# Mutational analysis of a minibinder against a pyridoxamine 5'-phosphate oxidase domain protein

The binder covered a surface of β-strands, bordered by loops and helices, on the pyridoxamine 5'-phosphate oxidase N-terminal domain-containing protein from Candidatus Amesbacteria. Small and nonpolar side chains shared this surface with histidines and other polar groups.

Target sequence: MPPQVSDFLARERMCVLATTLADGSPHASAMHFVYDTDVLIFSTHFGNRKLSGLDIGHTAVSVAVGFSEQDWITLQLDGHIEKMEASFAKKLILSKYPESEKHMDDKTIFLKFTPAWWRYTDFKTTPPTILSNS

Starting minibinder, 72 residues: GEDEDVDLSRRDPEFIRLVGRQLVADSDNAEEFTEEEIVQAGQAVIGRARKAKNPRYKRALLAPIRAAEAES

The predicted pose of the binder on its target:
């Protein structure tokens, strides 16, 4: 990703994650994330409703980051989630969100979102600056 | 269909906050979200729902907005 996109992801904390539930219904939830080398990393709990489709192959998701009033930047990403190895992910999560440690237990799992498509729009220019990988 | 009957023009701060609360209510760590983040989530979902072209994605974004309308 170009520096404008990677720097934005590195400083942002919250996204909206759109998933498909086991029954095929669309679902959106707010998530904190960590950006690491072109992926987003999440922590959550096993059995959470937003994950009900993951075990049956509903792994295609959409992510929205922004809009912040100061930045006037929006980023949309489409890609896939999968479970990831806990030891590395836990270190990254706790580095940015040390307060999350008190919520972690034997039900905690970690997810990696790998973007296949993204569009970054900066509205501070006229016309807006648009970057995309397609 | 039903995507078109949601009022996406509402900009009152209380409604935006209520939309954000719908989004964090499903979170395992809802109390870790600041009020600023809750407002940002509500703003993001409303703004994205206006511009979304993908029907599945748009429906996902409309769900918390509908829930907030029902509570307002």
């Amino acid at each position: 990703m170009p520096p404008q996109v990677s720097d934005f992801l590195a400083r942002e904390r919250m996204c909206v994650l759109a998933t498909t539930l086991a029954d095929g219904s669309p679902h959106a939830s707010a998530m904190h994330f960590v950006y690491d080398t072109d992926v987003l990393i999440f922590s959550t709990h096993f059995g959470n409703r937003k994950l009900s489709g993951l075990d049956i192959g509903h792994t295609a998701v959409s992510v929205a980051v922004g809009f912040s009033e100061q930045d006037w930047i929006t980023l949309q990403l489409d890609g896939h989630i999968e479970k990831m190895e806990a030891s590395f992910a836990k270190k990254l999560i706790l580095s940015k969100y040390p307060e999350s440690e008190k919520h972690m237990d034997d039900k905690t799992i970690f997810l990696k979102f790998t973007p296949a498509w993204w569009r970054y729009t900066d509205f501070k220019t006229t016309p807006p600056t648009i970057l995309s990988n397609s | 269909g039903e995507d078109e009957d949601v009022d996406l023009s509402r900009r009152d701060p209380e409604f935006i906050r209520l939309v954000g609360r719908q989004l964090v209510a499903d979170s395992d760590n809802a109390e870790e979200f600041t009020e600023e983040e809750i407002v940002q989530a509500g703003q993001a979902v409303i703004g994205r729902a206006r511009k979304a072209k993908n029907p599945r994605y748009k429906r996902a974004l409309l769900a918390p907005i509908r829930a907030a309308e029902a509570e307002s």

All structures and binding effects were computed, and none was measured experimentally. Each candidate was made by mutating the incumbent, the best binder up to that point, and replaced it only if predicted to bind better.

## 1. V45L and R56L

Binder V45, in helix 2, packed against target V16, while R56, in helix 3, grazed target T20 and P26. Engineered into the incumbent, the mutations loosened predicted binding. L56 settled against target P26, but L45 made no steady contact, and binder D26 and R48 each lost a hydrogen bond. These losses may have outweighed the new packing.

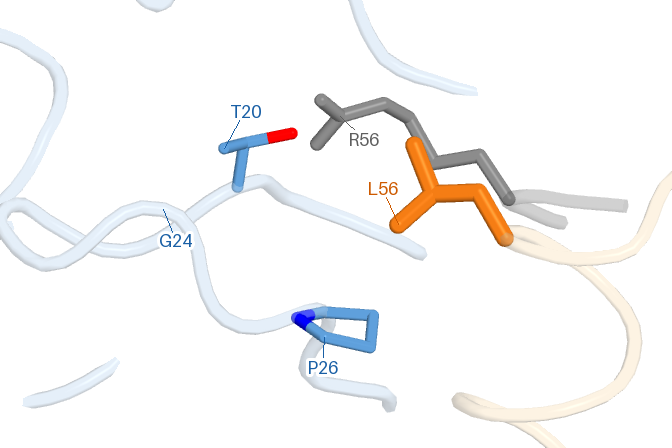
R56L near target T20, G24 and P26, with the old side chain gray, the new one orange and target residues blue. In every panel, a dashed line is a polar contact in that particular model; the text goes by what most predictions agree on, which may be fewer bonds.

## 2. L23D and V24A

In helix 1, binder L23 lay against target V16, A28 and S29 and shared a backbone hydrogen bond with target A30, which binder V24 only brushed. When both mutations were applied, predicted binding fell sharply. The complex could not be modelled reliably. Burying a charge on a largely nonpolar patch was a likely cause, although L23D was not tested alone.

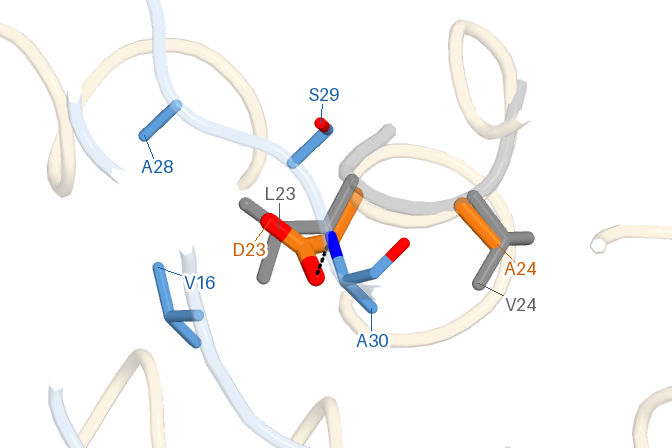
L23D and V24A with target V16, A28, S29 and A30.

## 3. E69L

Binder E69, in helix 3, had no lasting contact with the target. The E69L variant was predicted to bind about as strongly and was not kept. Leucine also made no steady contact, suggesting that the position lay outside the interface.

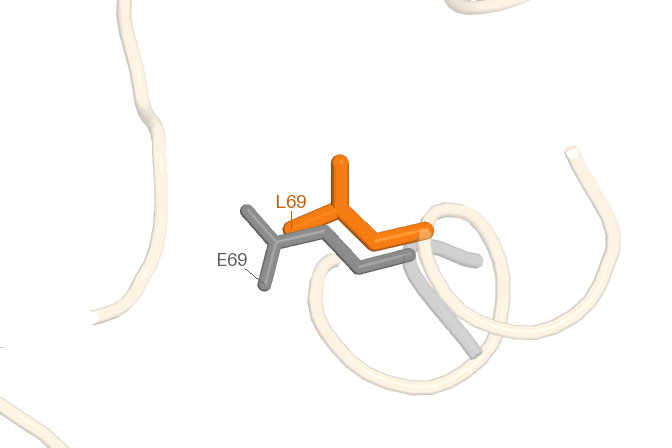
E69L, with no target residue close enough to be drawn.

## 4. D26Y

Binder D26, in helix 1, rested on and hydrogen-bonded to target H27, while its backbone bonded to target N48. Introduced into the incumbent, D26Y weakened predicted binding. The binder's placement became uncertain, perhaps because the aromatic ring was too large for this polar site.

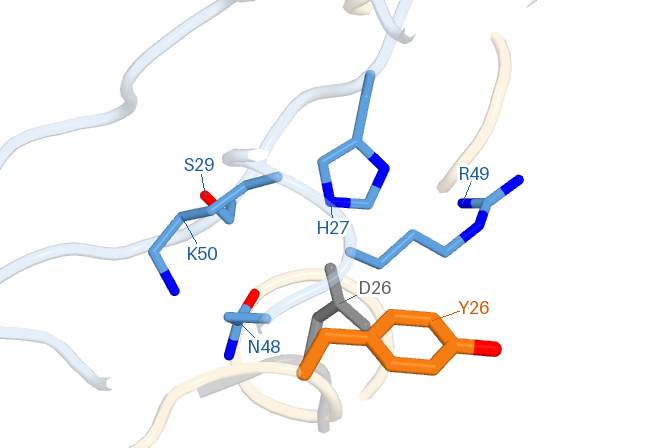
D26Y with target H27, S29, N48, R49 and K50.

## 5. E37D and R56I

Binder E37, in helix 2, formed a salt bridge with target R13 and a hydrogen bond with target H32. Binder R56 skimmed target T20 and P26. With the pair applied, computed binding dropped steeply, and no dependable pose emerged. Aspartate keeps the charge but is one methylene shorter, so it may have failed to reach its partners. R56I could also have contributed.

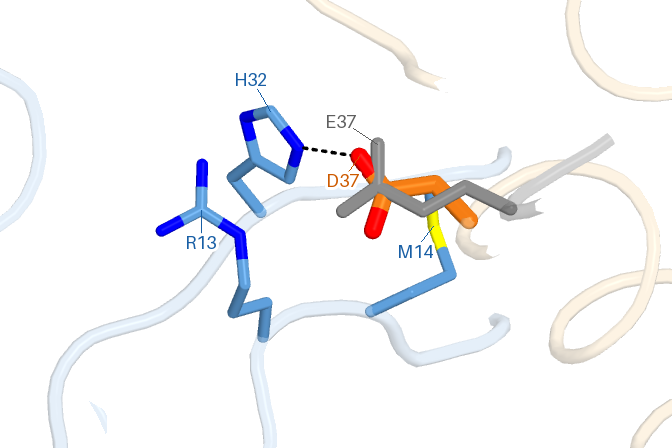
E37D with target R13, M14 and H32.

## 6. V24Y

Binder V24, in helix 1, made only glancing contact with target A30. The V24Y variant was predicted to bind less strongly. Its position on the target was unresolved, but tyrosine may have crowded a space sized for a smaller residue.

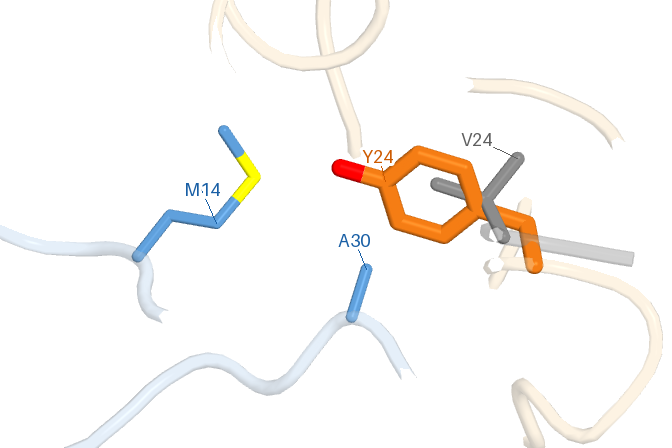
V24Y with target M14 and A30.

## 7. L23Q and Q43L

Binder L23 covered target V16, A28 and S29, and Q43, in helix 2, just reached target F67. Built into the incumbent, the mutations greatly loosened modelled binding. No reliable pose was found. A polar amide probably replaced leucine's nonpolar packing poorly, though the two effects were not separated.

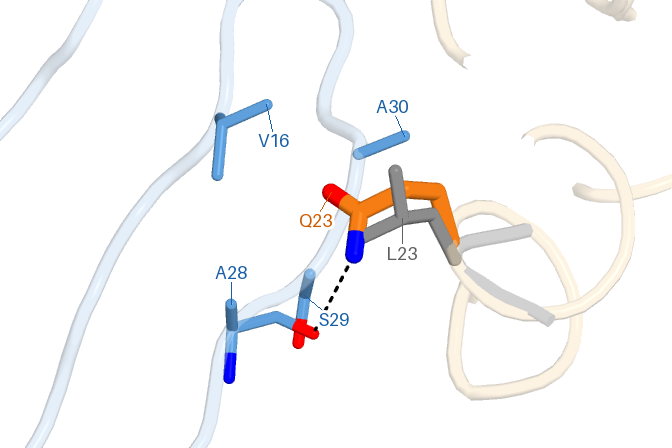
L23Q with target V16, A28, S29 and A30.

## 8. Y57H

Binder Y57, in helix 3, lay across the target strand residues A18, S62 and Q76. When Y57H was applied, predicted binding went down. The new contacts could not be assigned, but the smaller, more polar ring may have covered the strands less well.

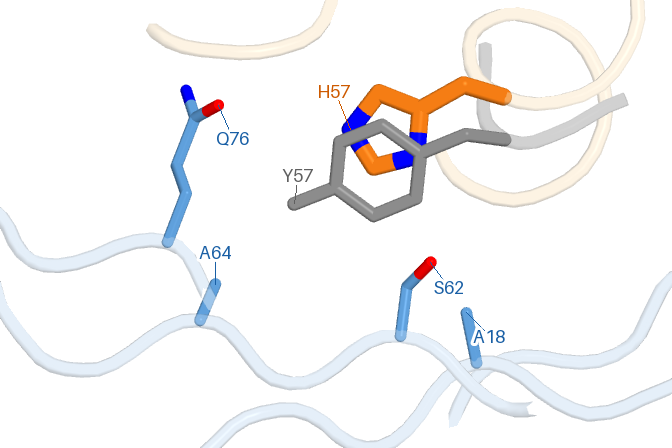
Y57H with target A18, S62, A64 and Q76.

## 9. D28V and Q40E

Binder loop residue D28 hydrogen-bonded to target T44, N48 and the H45 backbone, while Q40, in helix 2, grazed target M14. The variant was expected to bind about as strongly and was set aside. V28 lost those bonds but still leaned on target H45. E40 packed against target M14, close to the like charge of target E12. Gains and losses may have cancelled.

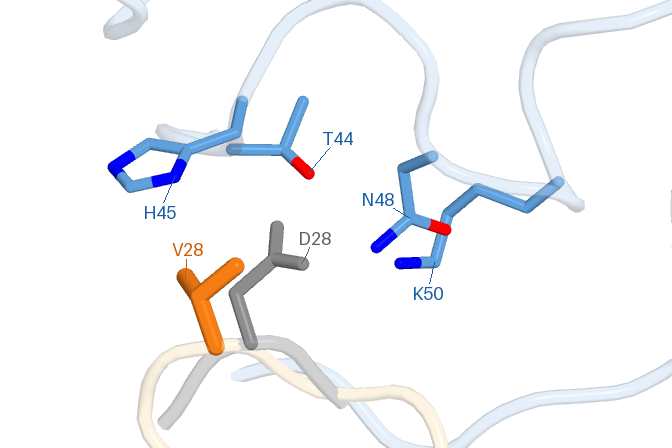
D28V with target T44, H45, N48 and K50.

## 10. E37H and Y57E

Binder E37 engaged target R13 and H32, and binder Y57 covered target A18, S62 and Q76. Engineered together, the mutations severely weakened predicted binding. The complex was poorly defined. Histidine cannot replace an acid in a salt bridge, and glutamate lacks a broad packing face, so either change could have been responsible.

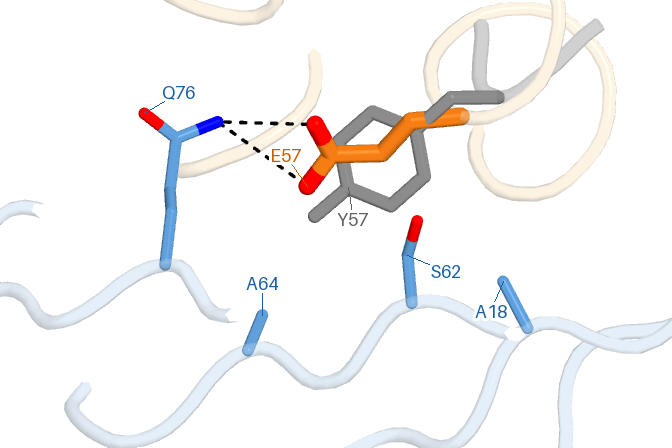
Y57E with target A18, S62, A64 and Q76.

## 11. D28E and E37D

Binder D28 bonded to target T44, H45 and N48, and binder E37 to target R13 and H32. When the two acids were exchanged, computed binding fell far below the incumbent's. No trustworthy pose remained. Because charge was conserved, side-chain reach probably mattered at one or both sites.

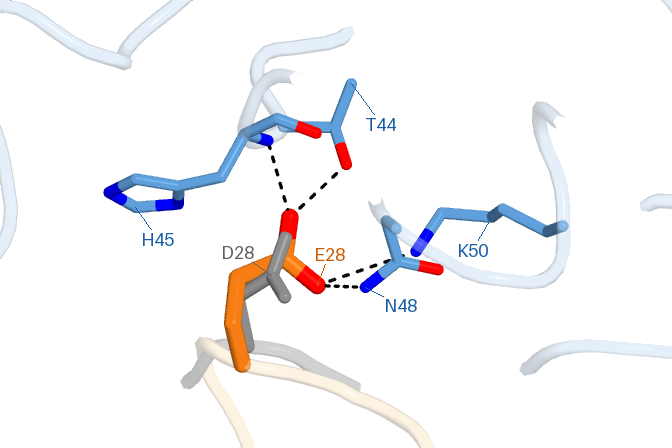
D28E with target T44, H45, N48 and K50.

## 12. L23V and A41V

Binder L23 sat on target V16, A28 and S29, and A41, in helix 2, on target M14. The variant was predicted to bind less strongly. Its placement was uncertain. Both residues stayed nonpolar, which pointed to shape: valine may have been too short at binder position 23 or too bulky at 41.

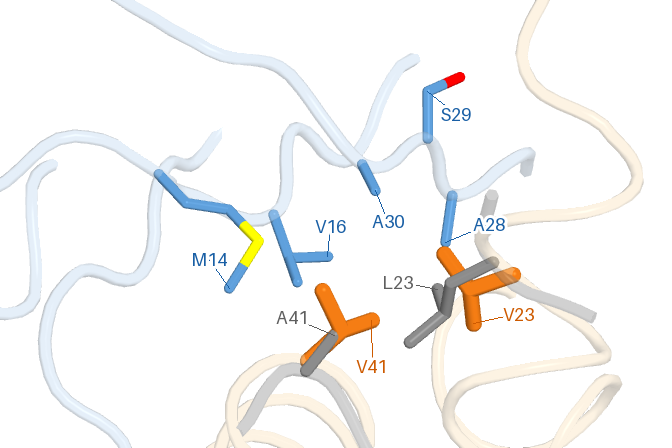
L23V and A41V with target M14, V16, A28, S29 and A30.

## 13. L23V and E37Y

Binder L23 occupied the patch around target V16, while binder E37 paired with target R13. Placed in the incumbent, the mutations greatly reduced predicted binding and left no reliable pose. The loss exceeded that of candidate 12, which shared L23V, consistent with an added cost from removing the salt bridge.

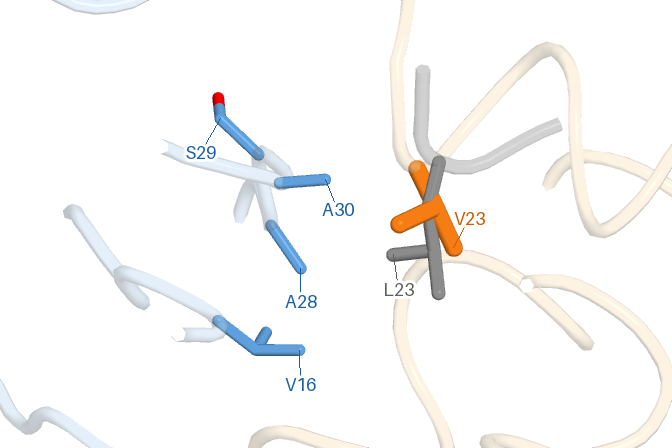
L23V with target V16, A28, S29 and A30.

## 14. N29E and R48A

Binder loop residue N29 touched target H103. R48, in helix 2, lay on target A64 and hydrogen-bonded to the backbones of target V65 and L75. With both mutations applied, predicted binding went up, and this candidate became the incumbent.

E29 still touched target H103, A48 scarcely reached target A64, and binder K51 gained packing against target F123. These contacts did not clearly explain the gain, and neither mutation could be credited alone.

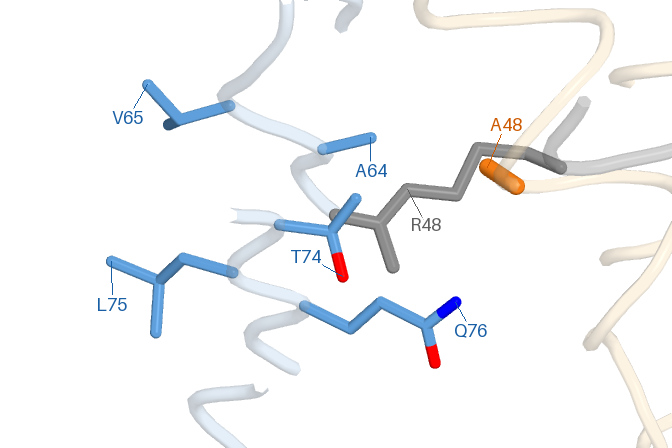
R48A with target A64, V65, T74, L75 and Q76.

## 15. D26N

In the new incumbent, binder D26 formed a salt bridge with target R49. The D26N variant was predicted to bind more strongly and was carried forward.

N26 packed against target H27 and S29 and hydrogen-bonded to the backbone of target A28. Binder L23 added packing on target A30, and the backbone of binder S27 bonded to target N48 and K50, although binder D28 lost contacts with target H45 and N48. Unlike aspartate, asparagine can donate a side-chain hydrogen bond, which may have seated helix 1 better along the strand.

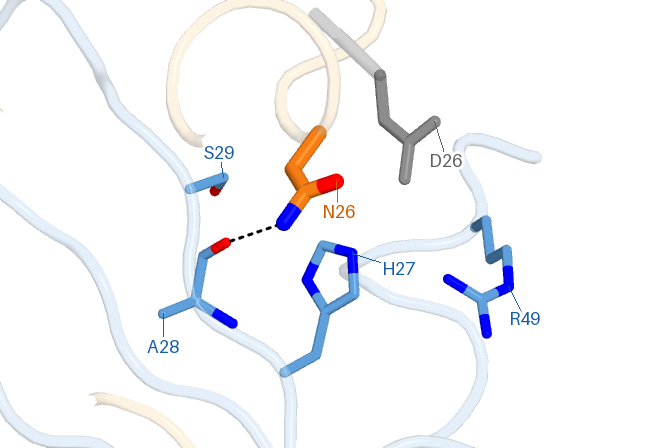
D26N with target H27, A28, S29 and R49.

## 16. Q43R and R56T

Binder Q43 lightly touched target F67, S68 and E69, and binder R56 now bonded to the backbone of target G24. Engineered into the incumbent, the mutations tightened predicted binding, and both were retained.

R43 packed against target F67, while T56 only brushed target T20. Binder Y57 shifted from target A18 and Q76 to V61 and D78, and binder A60 met target A18. Arginine's long side chain and flat head suit an aromatic neighbor, but the rearranged helix 3 contacts could equally have helped.

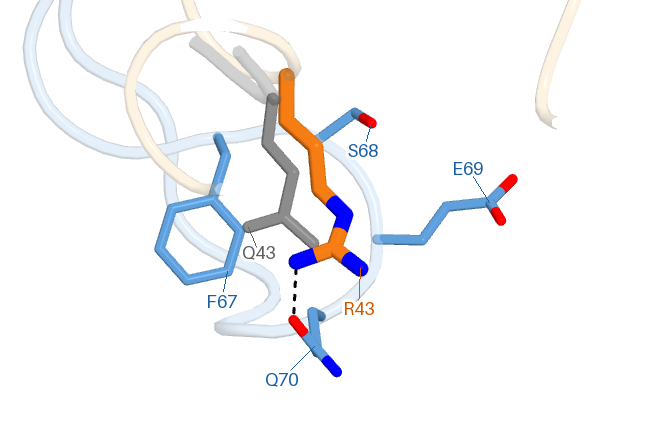
Q43R with target F67, S68, E69 and Q70.

## 17. R11T and Y57M

Binder loop residue R11 made no steady contact, whereas Y57 rested on target V61, S62 and D78. When the pair was applied, modelled binding declined. T11 stayed out of contact, and M57 touched target A18, V61 and S62. Binder R43 and A63 lost their packing, while binder K51 and R59 gained some. Losing the ring may have unsettled the interface in this combination, but a role for R11T was not excluded.

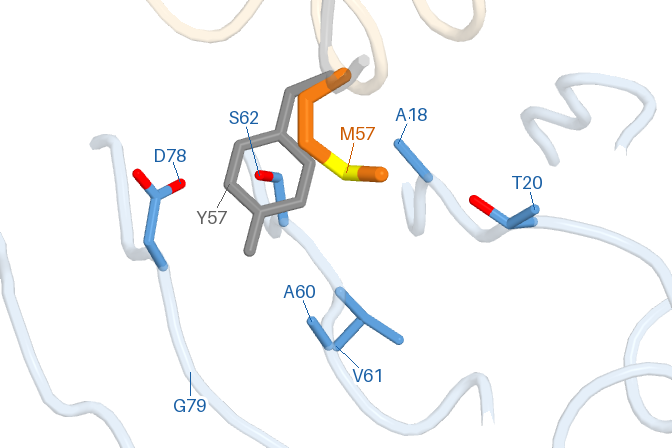
Y57M with target A18, V61, S62 and D78.

## 18. L23M

Binder L23 packed against target V16, A28, S29 and A30. The L23M variant was predicted to bind much less strongly. Methionine kept the backbone bond and most of the packing, except against target A30. Binder E37 lost contact with target M14, and binder Y57 moved from target V61 and D78 toward A18. These modest shifts did not fully explain the loss, though leucine's branched shape may have fitted better.

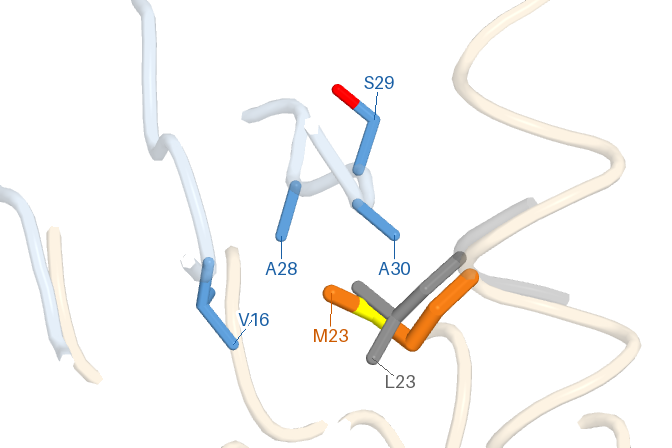
L23M with target V16, A28, S29 and A30.

## 19. K51G and Y57M

Binder K51, in helix 2, skimmed target T74, Q76, T121 and F123, while binder Y57 covered target V61, S62 and D78. Introduced together, the mutations roughly preserved predicted binding, and the incumbent stayed.

The G51 backbone bonded to target R119, and M57 packed against target A60, V61 and S62, while binder E29 lost its bonds to target H45 and N48. Comparison with candidate 17 suggested either that K51G offset a cost of Y57M or that R11T had been harmful.

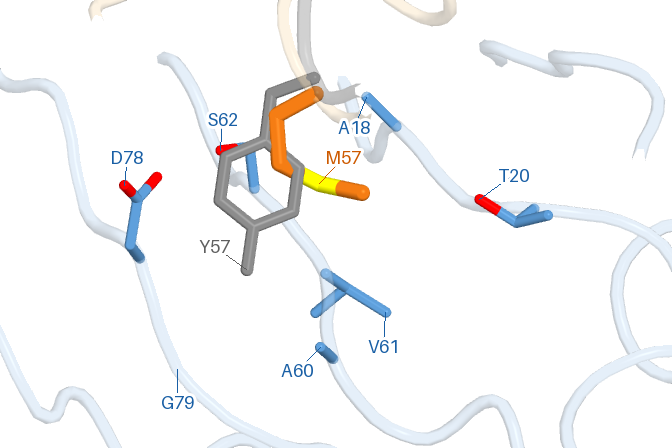
Y57M with target A60, V61, S62 and D78.

## Final design

Candidate 16 was the best overall, carrying D26N, N29E, Q43R, R48A and R56T. It was predicted to bind far better than the starting design, with a confidently modelled interface.

Final sequence: GEDEDVDLSRRDPEFIRLVGRQLVANSDEAEEFTEEEIVQAGRAVIGAARKAKNPTYKRALLAPIRAAEAES

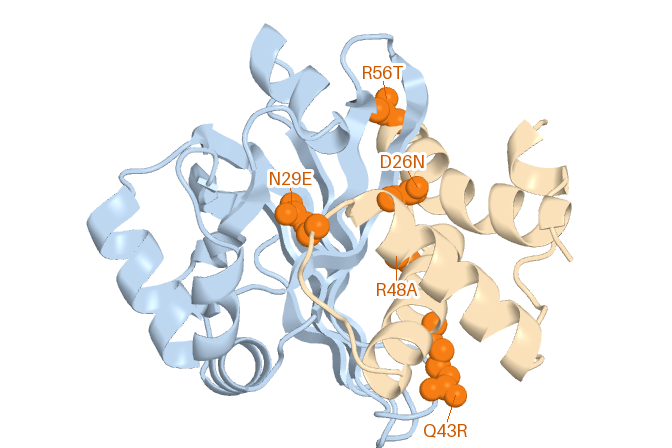
The final complex, with the target pale blue, the binder pale orange and side chains that differ from the start as orange spheres.

## What the predictions favored

At the center, the predictions favored leucine at binder position 23, packed on target V16, A28, S29 and A30. Every candidate that replaced it fared worse, even with methionine as the only change. Binder F33, A41 and V45 supplied further nonpolar packing around target M14 and V16, although none was varied alone. Glutamate was favored at binder position 37, reaching target R13 and H32. All its replacements accompanied large predicted losses, always alongside a second mutation.

At the polar edge, the predictions preferred a small neutral amide at binder position 26, bonded to the target backbone. Binder E29 finally paired with target K50, and binder R43 lay on target F67, but these arrived with the smaller A48 and T56, respectively, so their individual value remained unresolved. Binder position 57 suited a broad packing residue, with tyrosine preferred to histidine and methionine tolerated in one combination.

The predictions argued against polar or reshaped side chains at binder position 23, a shorter or non-acidic residue at 37, and bulky rings at 24 or 26.